# Antibody substitutions against a LuxR family regulator

The target is a LuxR family transcriptional regulator from a Betaproteobacteria bacterium.

Target sequence: MLRRRPQPEAHRRSRRASETETLNAFAATRGLTPAEMGVLTLLLDGKTPKEIAATRGVAISTVRTQLKRLFAKTGTRRQADLVRWALGGS

Starting antibody Fv, numbered sequentially along each chain: VH: QVQLLESGGKLVKPGGSLRLSCAASGFTDDDGAMIWIRQAPGKGLEWISYIFLTNDKTIYADSLMGRFTISRDNAKNSLYLQMNSLRTEDTAVYYCARERPVYDDDDKIVYTIDHWGQGTLVTVSS VL: DIVMTQSPLSLPVTPGEPASISCRSSQSLLDSNGYNNLEWYLQKPGQSPQLLIYLASNRASGVPDRFSGSGSGTDFTLKISRVEAEDAGVYYCMQNFQIPLTFGGGTKVEIK

Computed backbone of the complex, before any changes:
């Protein structure tokens, strides 16, 4: 049986998954849908709406709709405010 | 064609209350926000509040200290600003405005104030 | 709160000549995507404000190309290449980076 050693990338991916799960739990308590949480995660990673559409395999119009809903639900209109909201702001 | 018409501005004593109205027409989507902005005589512009058209969530400038409440009546396409405990420094022209998304080349959403009403004057004086 | 400072406060201009208005912010308006969240508005005499420029340099729909915006970070400029009589009014910059939205004190452009 061929034994694999852990890779540094695997440890980083595991930590990112845990952080994403924590954010998703936080966001779900604030009424975000799974689609909106997916968009939020990518936006916090610095993705533009066009990049988010490509990553998620959806039309740009779908991402725009999800972003509008995300902003309305979080009570934000600016990306800087959304980042603060996601990092535990009000 | 988007049109915004404010009304209800008048002379009010300090400590009093007043409700402003904004009649809105010509809006074709619900992804924007309605806002109140004021301009004291001879002064600059001050943002007061938002209401999101999708869910009626509200945001206020901290300087208002809870004295103002924004609301709307979806059936009448009307926006309201309830002002309580008025002070002389609240004297201003109050504008109702529409905030809408503008898309750039990378499809970034920028929310801009693209339509303003004509304003209604509130004077708070003894 | 982000403080917006404009200069000059008053700018008399002869028709056909250029005009330049400065706006400085107390914090950088450059976001993580590389956009400068600065807008310019014109309030003509007796009128409500109208949007001229968004994202520091993009003209809003219907705005003549004699208006141009430039700058980055904390220092921004609005230029009018050849001022016309209808350009008279008070020009405001506004930061669109974060709540509360804040405006500059205004620059009054007078046509002489």

All structures and binding outcomes here are computed predictions, not measurements.

## Heavy-chain D106Y, D107Y and Y111R

Heavy-chain D106 grazes target P49 and K50, D107 contacts target I60 and salt-bridges R64, and Y111 rests against target F71 and R77. Are these substitutions expected to enhance or reduce affinity?

Result: Expected to reduce it, so the starting design remains the current lead. No reliable pose emerges, but removing two acids and adding arginine plausibly suits this basic surface poorly.

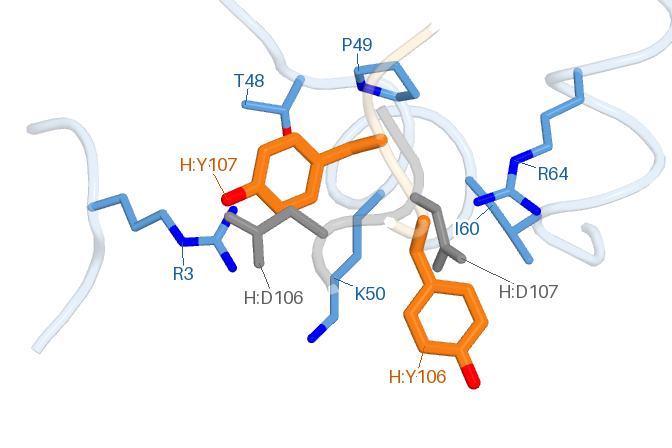
Heavy-chain D106Y and D107Y near target K50, I60 and R64, with old side chains gray, new ones orange and target residues blue. In every panel, a dashed line is a polar contact in that particular model; the text follows the consensus of the predictions, so the two can differ.

## Heavy-chain F52E

Heavy-chain F52 lies against target A72, G75 and R77. What is the expected effect of glutamate here?

Result: Expected to diminish binding, and it is dropped. The complex cannot be modelled confidently. Even beside an arginine, a charge apparently cannot replace the ring's packing.

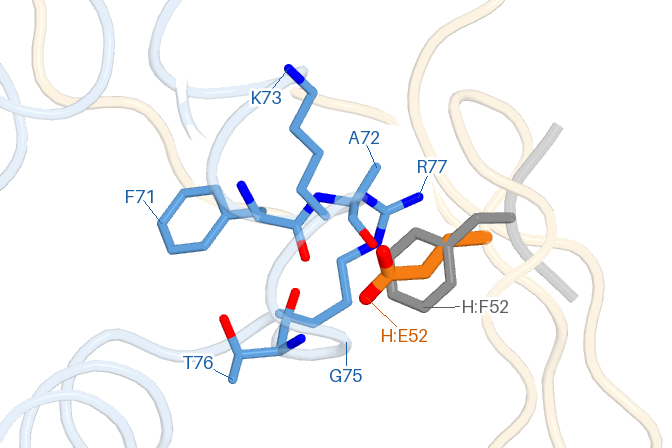
Heavy-chain F52E, laid onto the earlier pose, near target A72, G75 and R77.

## Heavy-chain D31E, Y50W and Y111P

Heavy-chain D31 salt-bridges target K68, Y50 hydrogen-bonds to target R78, and Y111 contacts target F71 and R77. Is this variant predicted to bind more strongly than the current lead?

Result: No, about equally, so the lead stays. In a shifted pose, heavy-chain E31, W50 and P111 touch target K68, R77 and R78, respectively. Heavy-chain D30 takes over the salt bridge, so gains may offset losses.

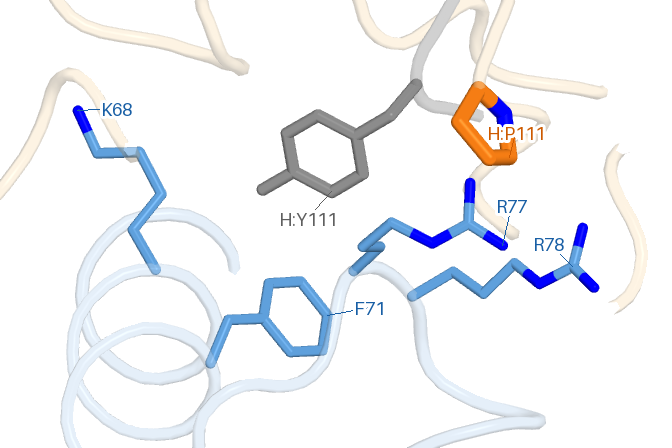
Heavy-chain Y111P near target F71, R77 and R78.

## Heavy-chain Y50F and F52L, light-chain Q98S

Heavy-chain Y50 and light-chain Q98 hydrogen-bond to target R78 and R84, respectively, while heavy-chain F52 covers target A72, G75 and R77. Is predicted binding gained or reduced?

Result: Reduced, and the variant is set aside. Its pose is uncertain; losing two hydrogen-bonding groups and a ring could each contribute.

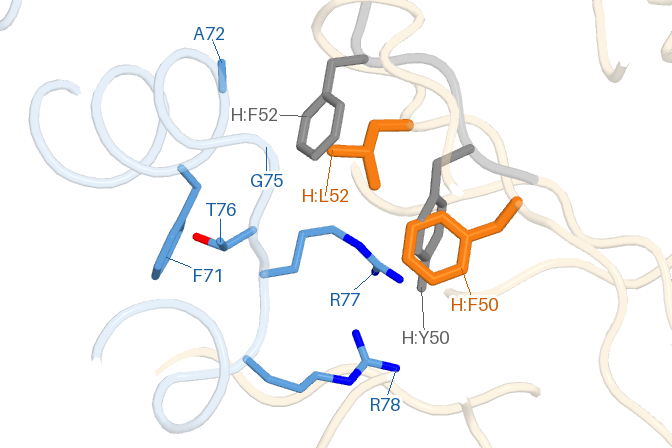
Heavy-chain Y50F and F52L near target A72, R77 and R78.

## Heavy-chain F52Y and E99V, light-chain I99V

Heavy-chain F52 meets target A72, G75 and R77, and heavy-chain E99 salt-bridges target R77 and R78. Light-chain I99 touches target D81 and bonds to it through the backbone. Are these substitutions likely to harm binding?

Result: No, they are predicted to be roughly neutral, and the lead stays. The pose shifts: heavy-chain Y52 hydrogen-bonds to the target T76 backbone, heavy-chain V99 has no steady partner, and light-chain V99 touches target R77. New contacts may compensate for the lost salt bridges.

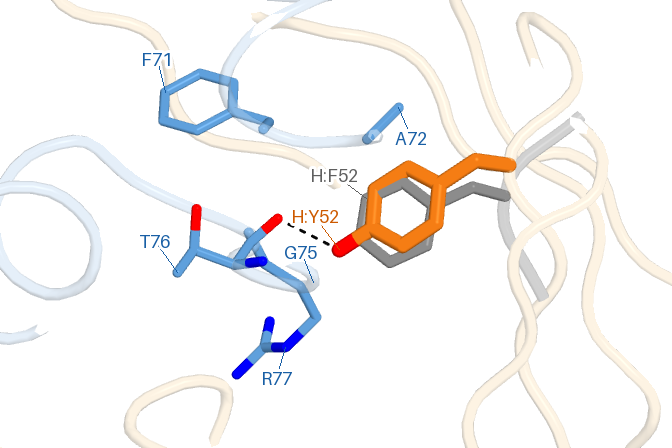
Heavy-chain F52Y near target A72, G75 and T76.

## Heavy-chain F52I and Y111N, light-chain I99V

Both heavy-chain rings touch target R77, with Y111 also reaching target F71. Light-chain I99 contacts target D81. Should we expect higher or lower affinity?

Result: Lower predicted affinity, so nothing is kept. No dependable pose is found, though losing two aromatic surfaces is a plausible cause.

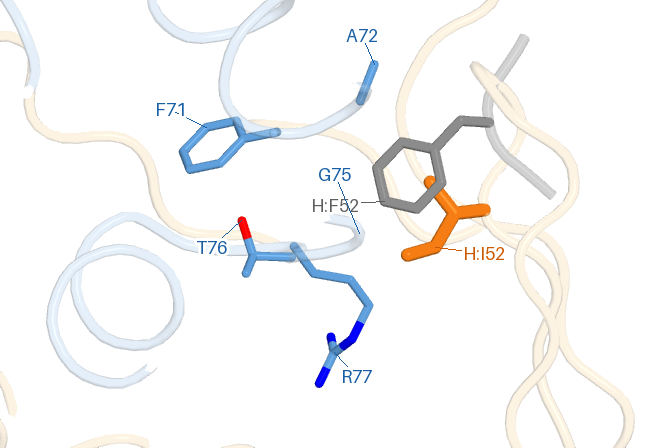
Heavy-chain F52I near target A72, G75 and R77.

## Heavy-chain A33P and K108T, light-chain N96S

Heavy-chain A33 and K108 only brush target R77 and P49, respectively. Light-chain N96 hydrogen-bonds to target R78. In short, what effect on binding is expected?

Result: Expected to enhance binding, and this variant becomes the current lead. The pose shifts. Light-chain S96 keeps the bond to target R78 and adds a backbone bond to R77. Heavy-chain T108 meets target Q79, while heavy-chain P33 makes no stable contact. Shedding a positive charge may help, but no substitution can be credited alone.

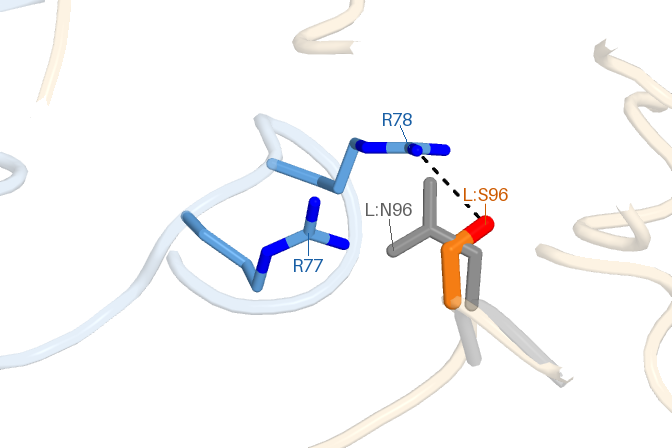
Light-chain N96S near target R77 and R78, with the old binder laid onto the new pose.

## Heavy-chain N55A

Heavy-chain N55 touches target A72 and hydrogen-bonds to its backbone. Is the alanine variant a stronger predicted binder than the current lead?

Result: No, about equivalent, and it is not kept. Alanine sits against target A72 and K73, suggesting that the hydrogen bond is dispensable.

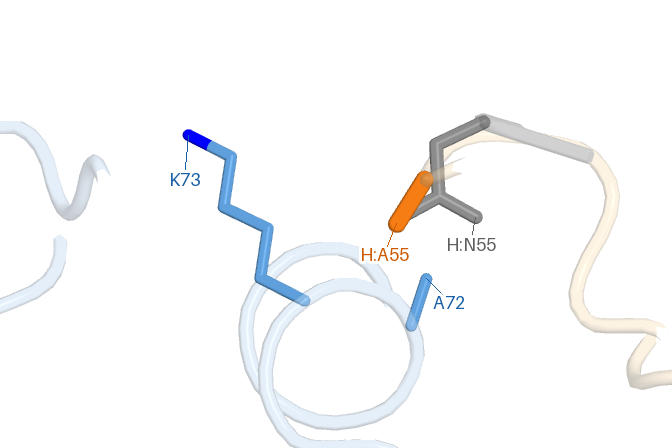
Heavy-chain N55A near target A72 and K73.

## Heavy-chain D30L and T108I, light-chain N36F

The heavy-chain D30 backbone bonds to target K68, heavy-chain T108 touches target Q79, and light-chain N36 has no steady target contact. Is modelled binding gained or reduced?

Result: Reduced, so the lead holds. The pose is unresolved, but three hydrophobic replacements may fit poorly in polar surroundings.

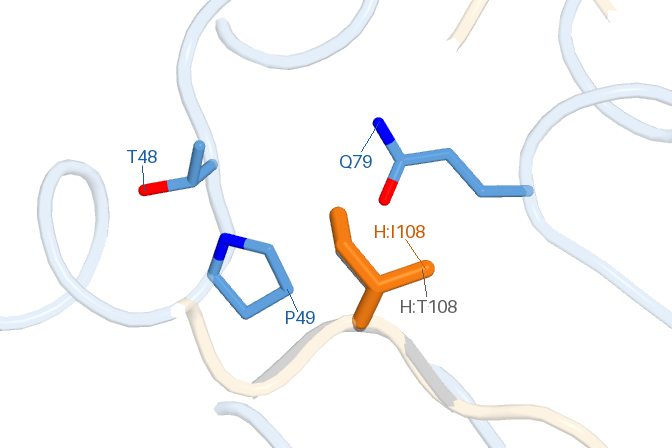
Heavy-chain T108I near target T48, P49 and Q79.

## Heavy-chain Y50R and Y103M, light-chain N37G

Heavy-chain Y50, heavy-chain Y103 and light-chain N37 hydrogen-bond to target R77, K68 and R78, respectively. Y103 also leans on target R64. Is this combination likely to be harmful?

Result: Yes, predicted binding falls sharply, and the lead stays. Without a trustworthy pose, we can only suspect lost hydrogen bonds and repulsion between the new arginine and target R77.

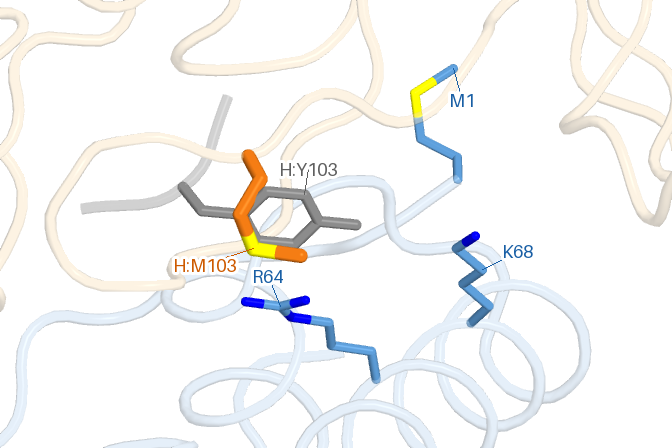
Heavy-chain Y103M near target R64 and K68.

## Light-chain N33E, Y35H and N37Y

Light-chain N33 skims target R5, Q7, Q79 and A80, Y35 grazes target L2, R4 and R5, and N37 hydrogen-bonds to target R78. Is affinity expected to rise or fall?

Result: Expected to do neither, leaving the lead unchanged. In a shifted pose, light-chain E33 bonds to target Q79, Y37 rests on target R78, and H35 lacks a steady partner. Contacts gained and lost appear to balance.

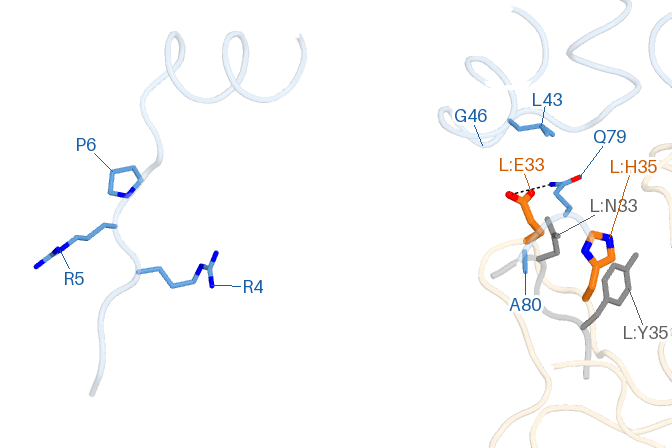
Light-chain N33E and Y35H near target R4, R5 and Q79.

## Heavy-chain V110R and Y111N, light-chain G34L

Heavy-chain V110 touches target L2. Heavy-chain Y111 contacts target F71, and its backbone bonds to target R78. Light-chain G34 makes no lasting contact. What effect should we expect?

Result: Greatly diminished predicted binding, so the variant is discarded. It cannot be placed reliably; polar replacements may spoil hydrophobic packing against target L2 and F71.

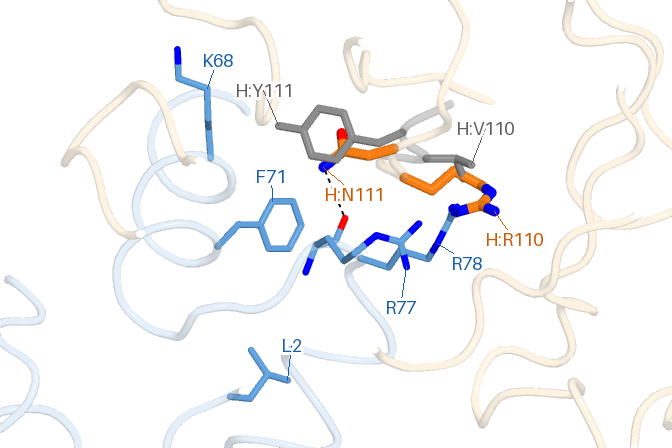
Heavy-chain V110R and Y111N near target L2, F71 and R78.

## Heavy-chain E99D

Heavy-chain E99 salt-bridges target R77. Aspartate carries the same charge with one less methylene. Is this variant predicted to bind more strongly than the current lead?

Result: Yes, far more strongly, and it becomes the lead. The salt bridge persists, while target R77 trades a hydrogen bond with the light-chain S96 backbone for one with the heavy-chain Y111 backbone. The shorter acid may seat the arginine better, although the contacts hardly explain so large a gain.

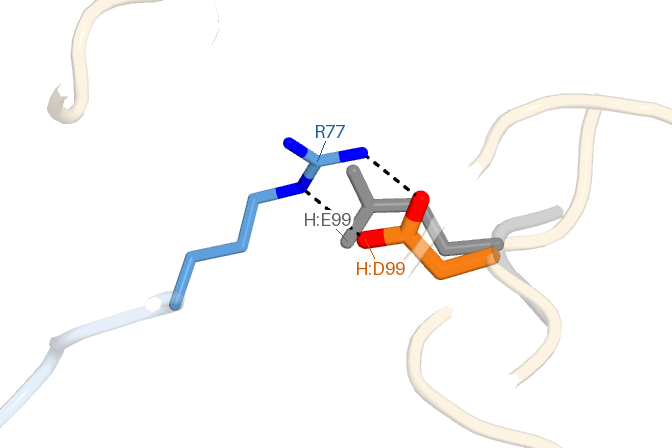
Heavy-chain E99D near target R77.

## Heavy-chain D107N and Y111L, light-chain F97E

Heavy-chain D107 touches target I60 and salt-bridges R64, while heavy-chain Y111 lies against target F71 and R77. Light-chain F97 brushes target R78, D81 and R84. Is computed binding gained or reduced?

Result: Greatly reduced, and the lead stands. Heavy-chain N107 hydrogen-bonds to target R64, and heavy-chain L111 keeps its backbone bonds but loses target F71. Light-chain E97 gains a salt bridge to target R84, apparently too little to offset the lost charge pair and ring.

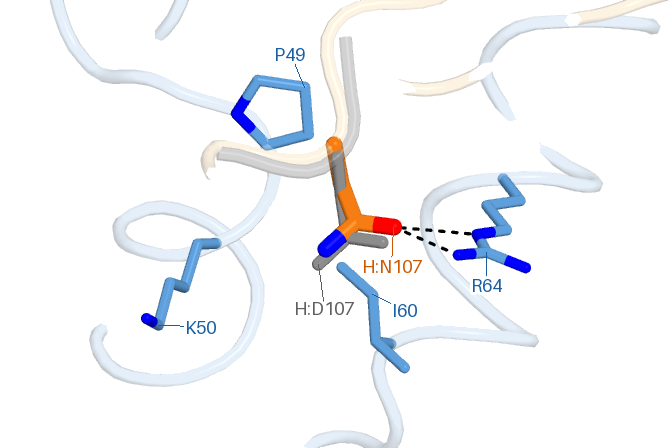
Heavy-chain D107N near target P49, I60 and R64.

## Heavy-chain F52Y and D106E, light-chain Q98R

Heavy-chain F52 covers target F71, A72 and G75. Heavy-chain D106 salt-bridges target R5, touches T48 and shares a backbone bond with K50. Light-chain Q98 hydrogen-bonds to target R84. Are these substitutions likely to harm binding?

Result: No, they are predicted to help, and all are kept. Heavy-chain Y52 retains its packing and bonds to the target T76 backbone. Heavy-chain E106 loses the salt bridge but touches target R4 and bonds to T48. Light-chain R98 salt-bridges target D81. Together these gains may outweigh the like charges nearby, target E51 beside E106 and target R84 beside R98.

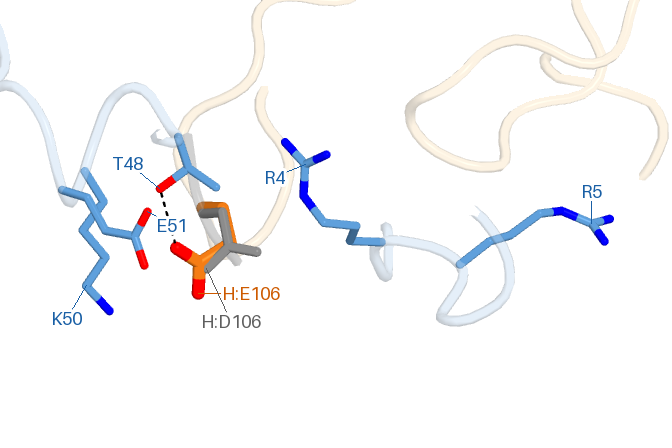
Heavy-chain D106E near target R4, T48, K50 and E51.

## What this target wants from a binder

The best design carries heavy-chain A33P, F52Y, E99D, D106E and K108T with light-chain N96S and Q98R. It is predicted to bind far better than the start.

Final sequence: VH: QVQLLESGGKLVKPGGSLRLSCAASGFTDDDGPMIWIRQAPGKGLEWISYIYLTNDKTIYADSLMGRFTISRDNAKNSLYLQMNSLRTEDTAVYYCARDRPVYDDEDTIVYTIDHWGQGTLVTVSS VL: DIVMTQSPLSLPVTPGEPASISCRSSQSLLDSNGYNNLEWYLQKPGQSPQLLIYLASNRASGVPDRFSGSGSGTDFTLKISRVEAEDAGVYYCMQSFRIPLTFGGGTKVEIK

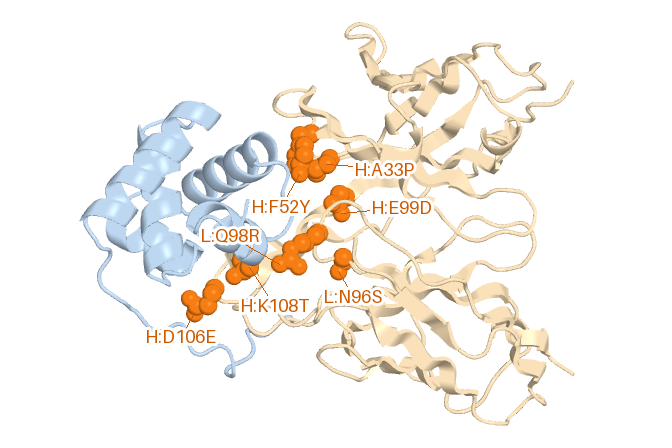
The final complex, with the target pale blue, the binder pale orange and substituted side chains as orange spheres.

The predictions favor acids facing the target's basic residues. Heavy-chain D30, D99, D104 and D107 pair with target K68, R77, R4 and R64, respectively, and light-chain E39 pairs with target R78. Length appears to matter too: aspartate over glutamate at heavy-chain 99 is the only gain traced to one substitution.

They also favor aromatic rings at heavy-chain 52 and 111 around target F71, with heavy-chain Y103 and I109 against target R64 and K68. Small polar residues at heavy-chain 108 and light-chain 96, and arginine at light-chain 98, are supported only in combination.

The predictions argue against losing the ring at heavy-chain 52. Less certainly, because the substitutions come in groups, they disfavor neutralizing heavy-chain D107 or placing arginine at heavy-chain 50, 110 or 111. Replacing heavy-chain Y111 usually accompanies weaker predicted binding, although the proline variant holds level in a shifted pose.